Biochemist: The target is a nucleotide kinase from Acholeplasmataceae, possibly just one domain of it. What is the site like?

Structural biologist: It combines a helical face, where hydrophobic and charged side chains mix, with neighboring strands and loops.

Biochemist: Here is the target: MITIVTGKINEGKTTALKLMYHEDKKGDGFIAIKKMDGTNVHSFLATKLSTKEQKVLMLHKNYYSESFISTGKIGPYLINLFTLSWVEKSIEKMIKKKVEPIYLDEIGALELDGHGYDRILNKIIEANLDLIVTTRSDLLEKIKEHYNLKDVKVIEVSR

And the starting design, an 88-residue minibinder: LTEEEEEEFEDVVYAADFILRYVVPSGDLKDDDDDDDDDVLIITVKDVKKIIKYIKNAFKEAVEKGSTKNAKIIIKFLKKYIKILAKR

Predicted complex (target, then binder):
Amino acid sequence: MITIVTGKINEGKTTALKLMYHEDKKGDGFIAIKKMDGTNVHSFLATKLSTKEQKVLMLHKNYYSESFISTGKIGPYLINLFTLSWVEKSIEKMIKKKVEPIYLDEIGALELDGHGYDRILNKIIEANLDLIVTTRSDLLEKIKEHYNLKDVKVIEVSR
Amino acid sequence: LTEEEEEEFEDVVYAADFILRYVVPSGDLKDDDDDDDDDVLIITVKDVKKIIKYIKNAFKEAVEKGSTKNAKIIIKFLKKYIKILAKR
Repeated sequence: MITIVTGKINEGKTTALKLMYHEDKKGDGFIAIKKMDGTNVHSFLATKLSTKEQKVLMLHKNYYSESFISTGKIGPYLINLFTLSWVEKSIEKMIKKKVEPIYLDEIGALELDGHGYDRILNKIIEANLDLIVTTRSDLLEKIKEHYNLKDVKVIEVSR
Repeated sequence: LTEEEEEEFEDVVYAADFILRYVVPSGDLKDDDDDDDDDVLIITVKDVKKIIKYIKNAFKEAVEKGSTKNAKIIIKFLKKYIKILAKR
């Protein structure tokens, strides 16, 4: 079964994934934790649910330092593609062990363009494992179309 | 090679192969850029040079430990990334 948690930006999609994982006590996956510096977004941390291990996936360009391995950019954010590779390799191990549901946070425009988590999402779907993702409400129908999702459970988060 | 060292090498190979799928022919690499779209992944010449630097460290380690097999694997990836730069 594929579940999409949808809502507007900052409407609690990541919190909903965390609650589902802790309630179910099954599966594994990754969430995106936003780190703030006052009112400014500092970075996004890819966080493995089962271990709480974190790696910086994206860093706002204003906080650049040589310690950050920048291998690309998306808007004002520098991205570490080695962190993205770590997420993908971790999920491949989950697929091999038939870990389910697999949680993946922040599915959107990158995936619609064939980047980001697009490859690993197709692998999860091909393996017929339960998948739980978040996406913005304005991208929901495009995401369903892109992955040819027919019987998807949609959970809307709103306040 | 210890089991830990072999896994670290496999992680580098996985990353090199994964990132190669995101690095496009030279016509798509950008120079120090203003991005046109917040939803578009952009990879520049500087980014490819950083990837090469990271992978080159794995080559040096393979040579130091006498692993001819691992050194040959890394060279294949280095050649691919260098070709991307050379098309500029």

Structural biologist: Every structure we discuss, and every gain, loss or neutral effect, is a computational estimate rather than a measurement. Each step is compared with the running best.

Biochemist: What do the binder mutations I42Q and D47N do?

Structural biologist: Loop residue I42 rests against target K73, their backbones hydrogen-bonded. D47, in helix 2, contacts target T71 and hydrogen-bonds to the G72 backbone. The pair is predicted to be strongly deleterious. No reliable pose emerges, so neither mutation can be singled out.

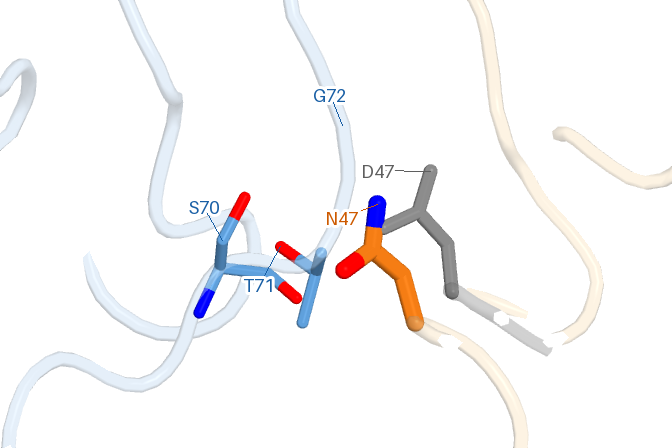
Binder D47N near target S70, T71 and G72, with the old side chain gray, the new one orange and target residues blue. Throughout, dashed lines are the polar contacts of just the one model drawn; the description keeps to bonds found in a majority of the models.

Biochemist: And D47N with Y54F?

Structural biologist: Both sit in helix 2, D47 by target T71 and G72, and Y54 against target F82. Computed binding goes down sharply, and the binder's placement becomes uncertain. D47N is common to both steps, so its lost charge may matter, though it never appears alone.

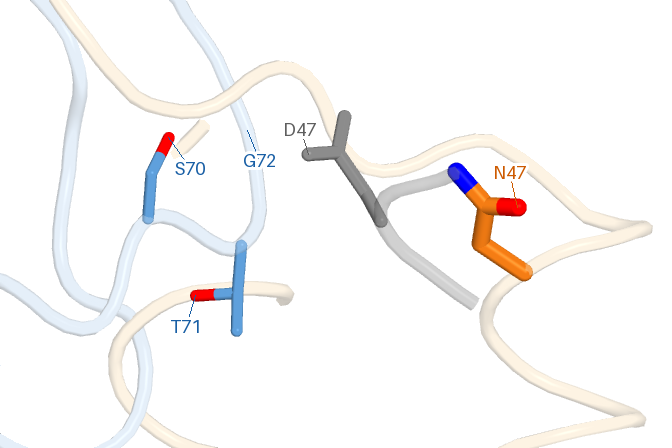
Binder D47N overlaid on the earlier pose, with target S70, T71 and G72.

Biochemist: What about E10Q with Y54I?

Structural biologist: E10, in helix 1, grazes target K89, while Y54 meets target F82. This variant comes out far behind in the prediction, with no dependable pose. A branched isoleucine may be a poor substitute for an aromatic ring, but E10Q could contribute.

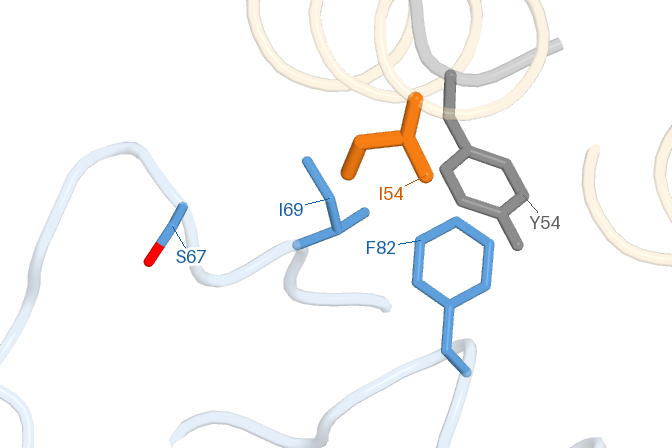
Binder Y54I with target S67, I69 and F82.

Biochemist: How do D33E and I42V fare?

Structural biologist: Both loop residues meet target K73, D33 faintly and I42 through packing and the backbone bond. The step is expected to hurt considerably. E33 has no lasting contact, and V42 only brushes target T71. Binder L41 gains target G72, while binder D38 leaves G75. The loop seems to shift, giving up its backbone pairing.

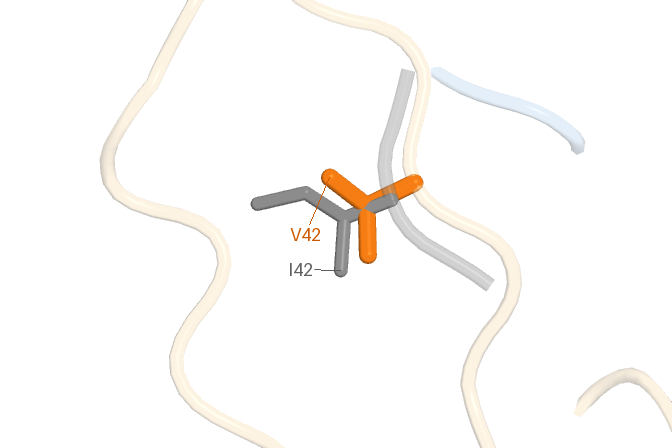
Binder I42V, with the old binder overlaid on the new pose and no target residue near enough to draw.

Biochemist: Suppose helix 1 takes Y14W and Y22I.

Structural biologist: Y14 lies across target S85, E88, K89 and E92, hydrogen-bonding to E92. Y22 contacts target H115 and bonds to the G116 backbone. The change is predicted to be very damaging and leaves the pose unresolved. Losing both tyrosine hydroxyls, along with their rings' fit, is a plausible cause.

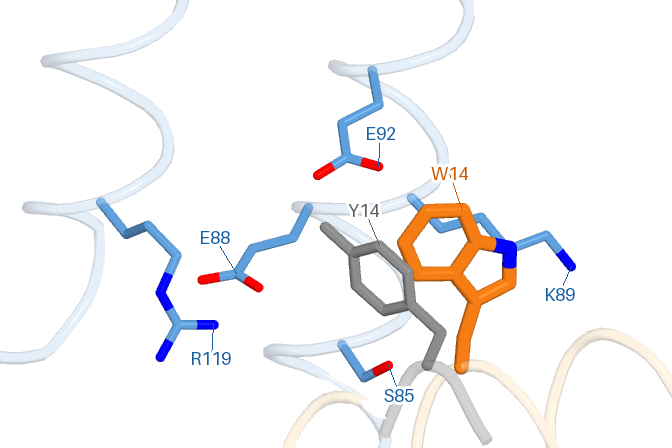
Binder Y14W among target S85, E88, K89, E92 and R119.

Biochemist: What happens with L41I and I42K?

Structural biologist: In the loop, L41 leans on target I74, and I42 on K73. The effect is predicted to be neutral, so the starting design remains the running best. I41 now reaches target I79, L81 and L110, while K42 loses the packing but keeps the backbone bond. Binder E10 gains a salt bridge to target K89, and binder I43 meets L81. Backbone pairing may matter more than the side chain at 42, or the new contacts may offset a loss.

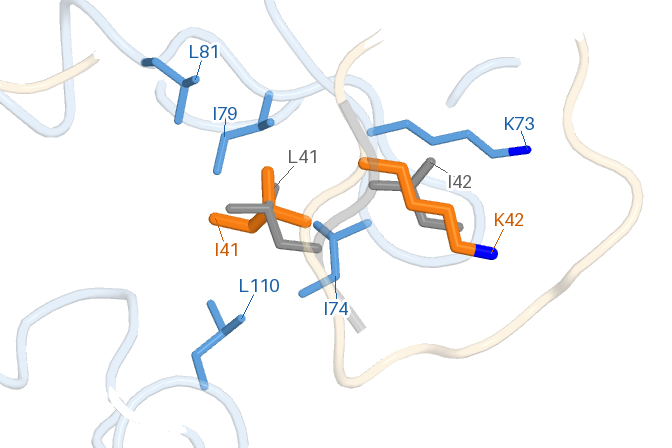
Binder L41I and I42K with target K73, I74, I79, L81 and L110.

Biochemist: And R21K with Y22R?

Structural biologist: R21, in helix 1, lies against target R119 despite their like charges, and Y22 meets target H115 and G116. Computed binding drops steeply, with no trustworthy pose. Replacing the ring with another positive charge near R119 could add repulsion.

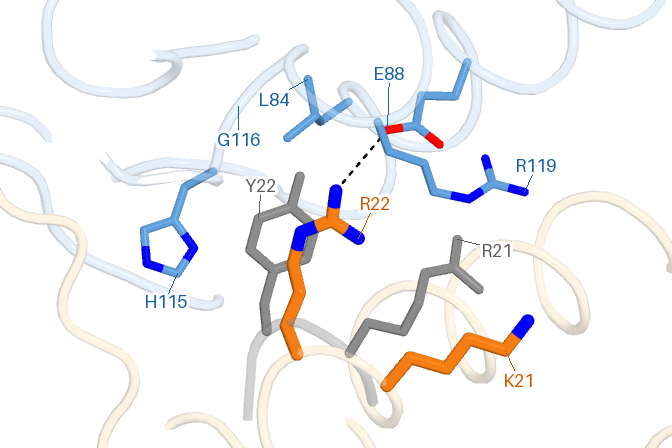
Binder R21K and Y22R with target L84, E88, H115, G116 and R119.

Biochemist: What about E10L with Y22K?

Structural biologist: E10 only skims target K89, whereas Y22 has its H115 packing and G116 bond. These mutations are expected to hurt badly. No clear pose explains it, but replacing Y22 again accompanies a loss, which suggests the tyrosine matters.

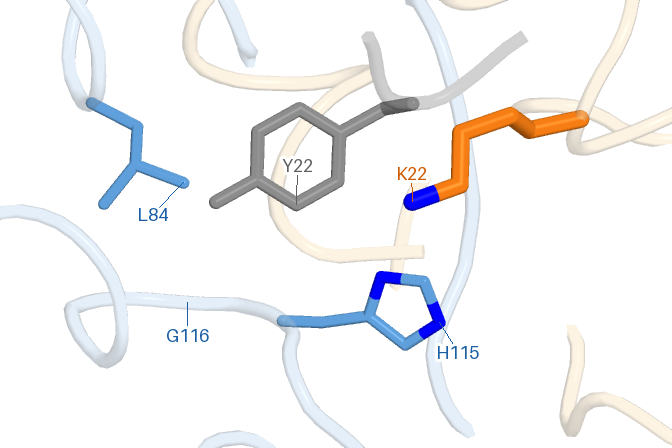
Binder Y22K overlaid on the earlier pose, with target L84, H115 and G116.

Biochemist: How does F18N with I42Q do?

Structural biologist: F18, in helix 1, covers target L84, S85 and E88, and I42 pairs with target K73. The prediction puts this variant far behind, without a settled placement. A small polar asparagine probably cannot replace the ring's packing, although I42Q also features in an earlier loss.

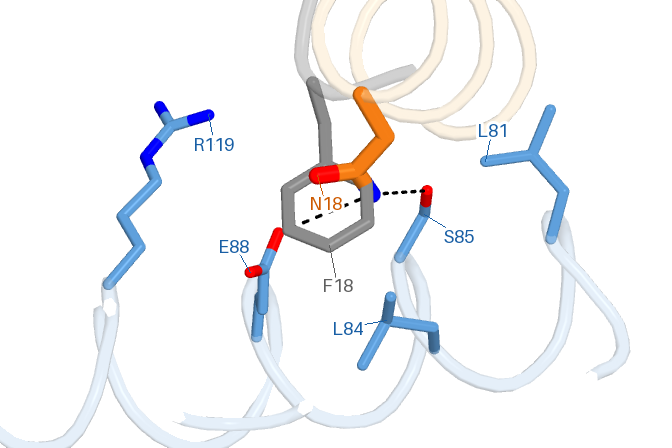
Binder F18N with target L81, L84, S85, E88 and R119.

Biochemist: Suppose the binder takes A15G and D36S.

Structural biologist: A15, in helix 1, sits against target F82, and loop residue D36 has no stable contact. This step is predicted to be beneficial, and both mutations enter the running best. G15 only grazes target F82 and S85, and S36 has no stable contact either. Elsewhere, binder I55 reaches F82, binder E10 and D11 gain salt bridges to target K89 and K55 respectively, and binder R21's charge is no longer close to target R119. Glycine usually destabilizes helices, but removing the methyl may let these settle around F82. A less acidic loop could also contribute.

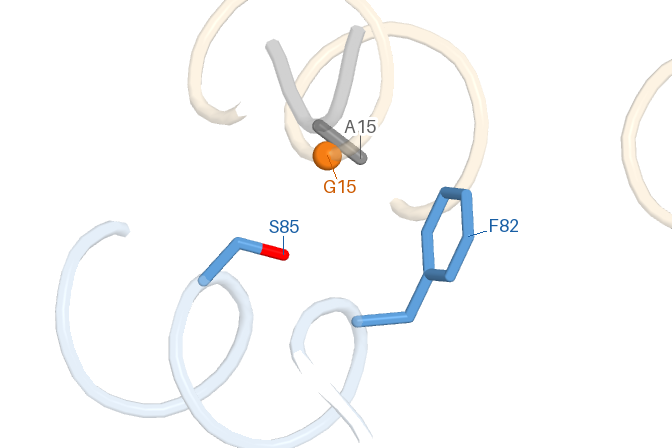
Binder A15G beside target F82 and S85.

Biochemist: From there, what do A16E and D39W do?

Structural biologist: A16, in helix 1, lightly touches target F82, and loop residue D39 skims target I74, A109 and L110. The pair is predicted to be highly deleterious, and the pose is uncertain. Either a charge beside hydrophobic F82 or a bulky ring in the loop could be responsible.

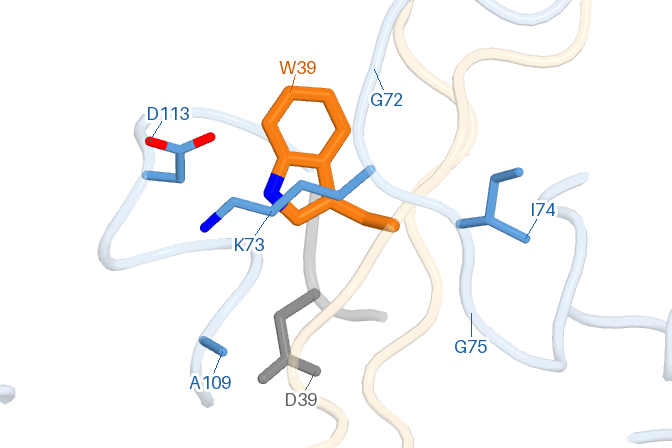
Binder D39W with target G72, K73, I74, G75, A109 and D113.

Biochemist: And Y22F with V23A?

Structural biologist: In the running best, these helix 1 residues rest on target R119 and L81 respectively. Computed binding falls a long way, leaving no reliable pose. The tyrosine hydroxyl may matter, but shrinking the valine could equally uncover L81.

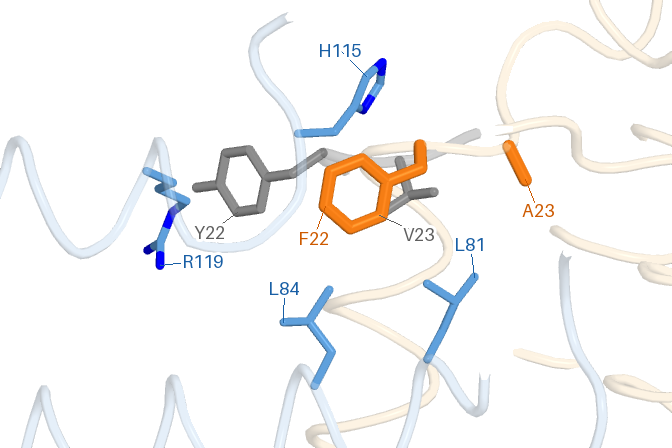
Binder Y22F and V23A overlaid on the earlier pose, with target L81, L84, H115 and R119.

Biochemist: What about D39E with D47T?

Structural biologist: D39 brushes target I74, A109 and L110, and D47 contacts target T71. The variant comes out far behind in the prediction. Yet E39 meets target A109 and forms a salt bridge with R136, T47 keeps T71, and helix 1 gains polar contacts. Binder D11 loses target K55, and binder I55 loses F82. That lost packing may count, but the contacts don't readily explain so large a drop.

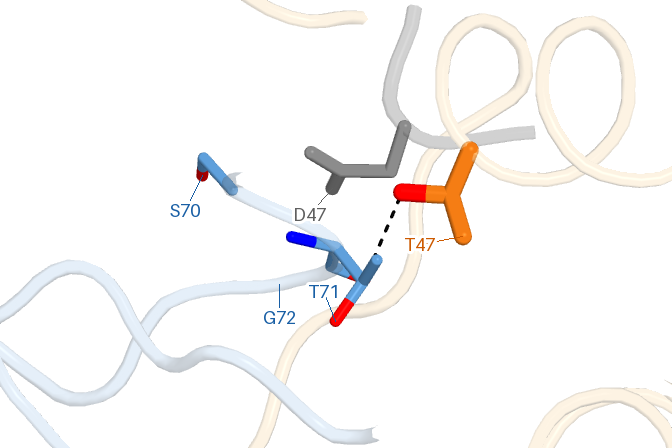
Binder D47T with target S70, T71 and G72.

Biochemist: How do D11E and D38G fare?

Structural biologist: D11, in helix 1, forms salt bridges with target K55 and K89. Loop residue D38 lies against target G75, backbone bonded to backbone. The step is predicted to be severely damaging. E11 keeps only K55, G38 merely grazes target K73, and binder I51 and I55 both leave F82. A looser loop or the longer acid may shift the binder off that hydrophobic patch.

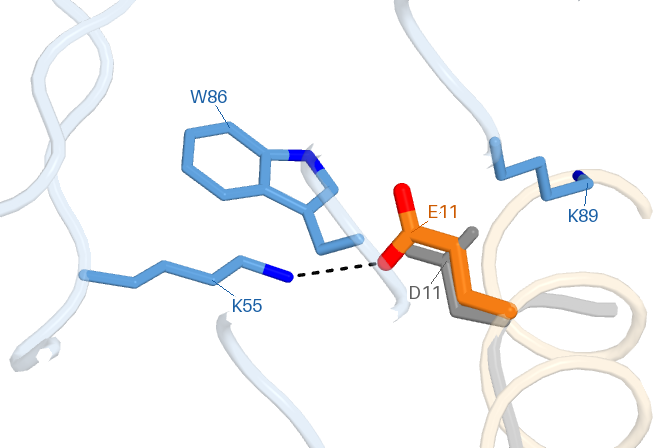
Binder D11E with target K55, W86 and K89.

Biochemist: What happens with E10A and L41I?

Structural biologist: E10 now forms a salt bridge with target K89, and L41 nestles against target I74 and H115. This is expected to hurt greatly, and no convincing pose appears. Since L41I is tolerated in the earlier prediction, suspicion falls on losing the salt bridge, though the background and partner mutation differ.

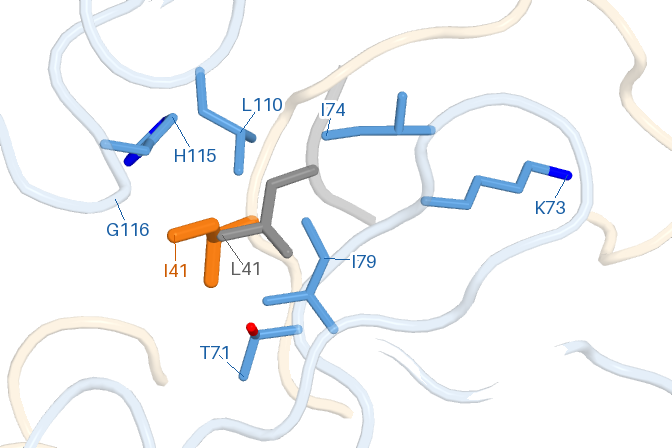
Binder L41I with target T71, K73, I74, I79, L110, H115 and G116.

Biochemist: And Y54F with R88N?

Structural biologist: Y54 lies against target I69 and F82, while R88, at the binder's end, has no lasting contact. The pair is predicted to be advantageous and joins the running best. F54 keeps both neighbors, and N88 makes no stable contact. Binder E7 regains a salt bridge to target K93, binder Y14 and Y22 gain hydrogen bonds to target E88 and R119 respectively, and D11 loses target K55. Phenylalanine plausibly suits this nonpolar patch, which would implicate D47N in the earlier Y54F loss, but R88N may share the credit.

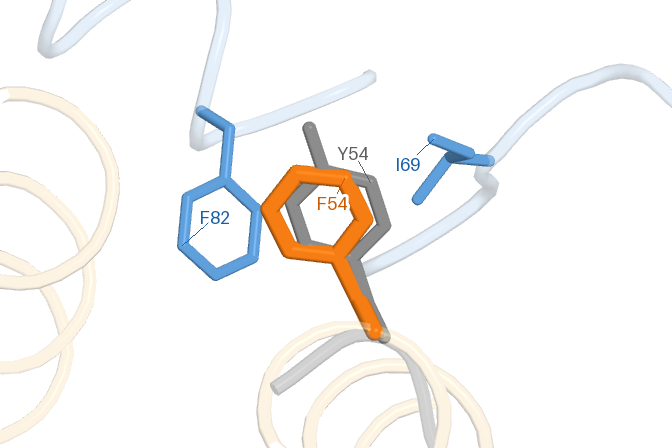
Binder Y54F against target I69 and F82.

Biochemist: Which design is best overall?

Structural biologist: The one carrying A15G, D36S, Y54F and R88N, far ahead of the start in the prediction and with a confidently modelled interface: LTEEEEEEFEDVVYGADFILRYVVPSGDLKDDDDDSDDDVLIITVKDVKKIIKFIKNAFKEAVEKGSTKNAKIIIKFLKKYIKILAKN

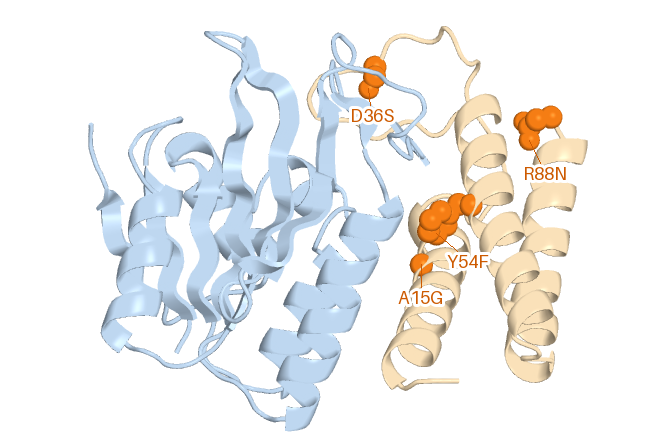
The whole final complex, with the target pale blue, the binder pale orange and side chains that differ from the start as orange spheres.

Biochemist: So what does this target want from a binder?

Structural biologist: The predictions favor hydrophobic side chains around target F82, supplied by binder I19, I51, F54 and I55, with a tiny residue at 15. On helix 1 they favor aromatic F18, hydrogen-bonding tyrosines at 14 and 22, and acids at 7, 10 and 11 facing target K93 and K89. They also favor a loop that pairs position 42's backbone with target K73, an aliphatic residue at 41, and aspartate at 47 beside target T71 and G72.

They disfavor replacing Y22, removing the rings at 18 or 54, and disturbing the loop's backbone bonds, and extra polar contacts don't appear to make up for lost F82 packing. Because the mutations all come in pairs, each single-position preference remains an inference.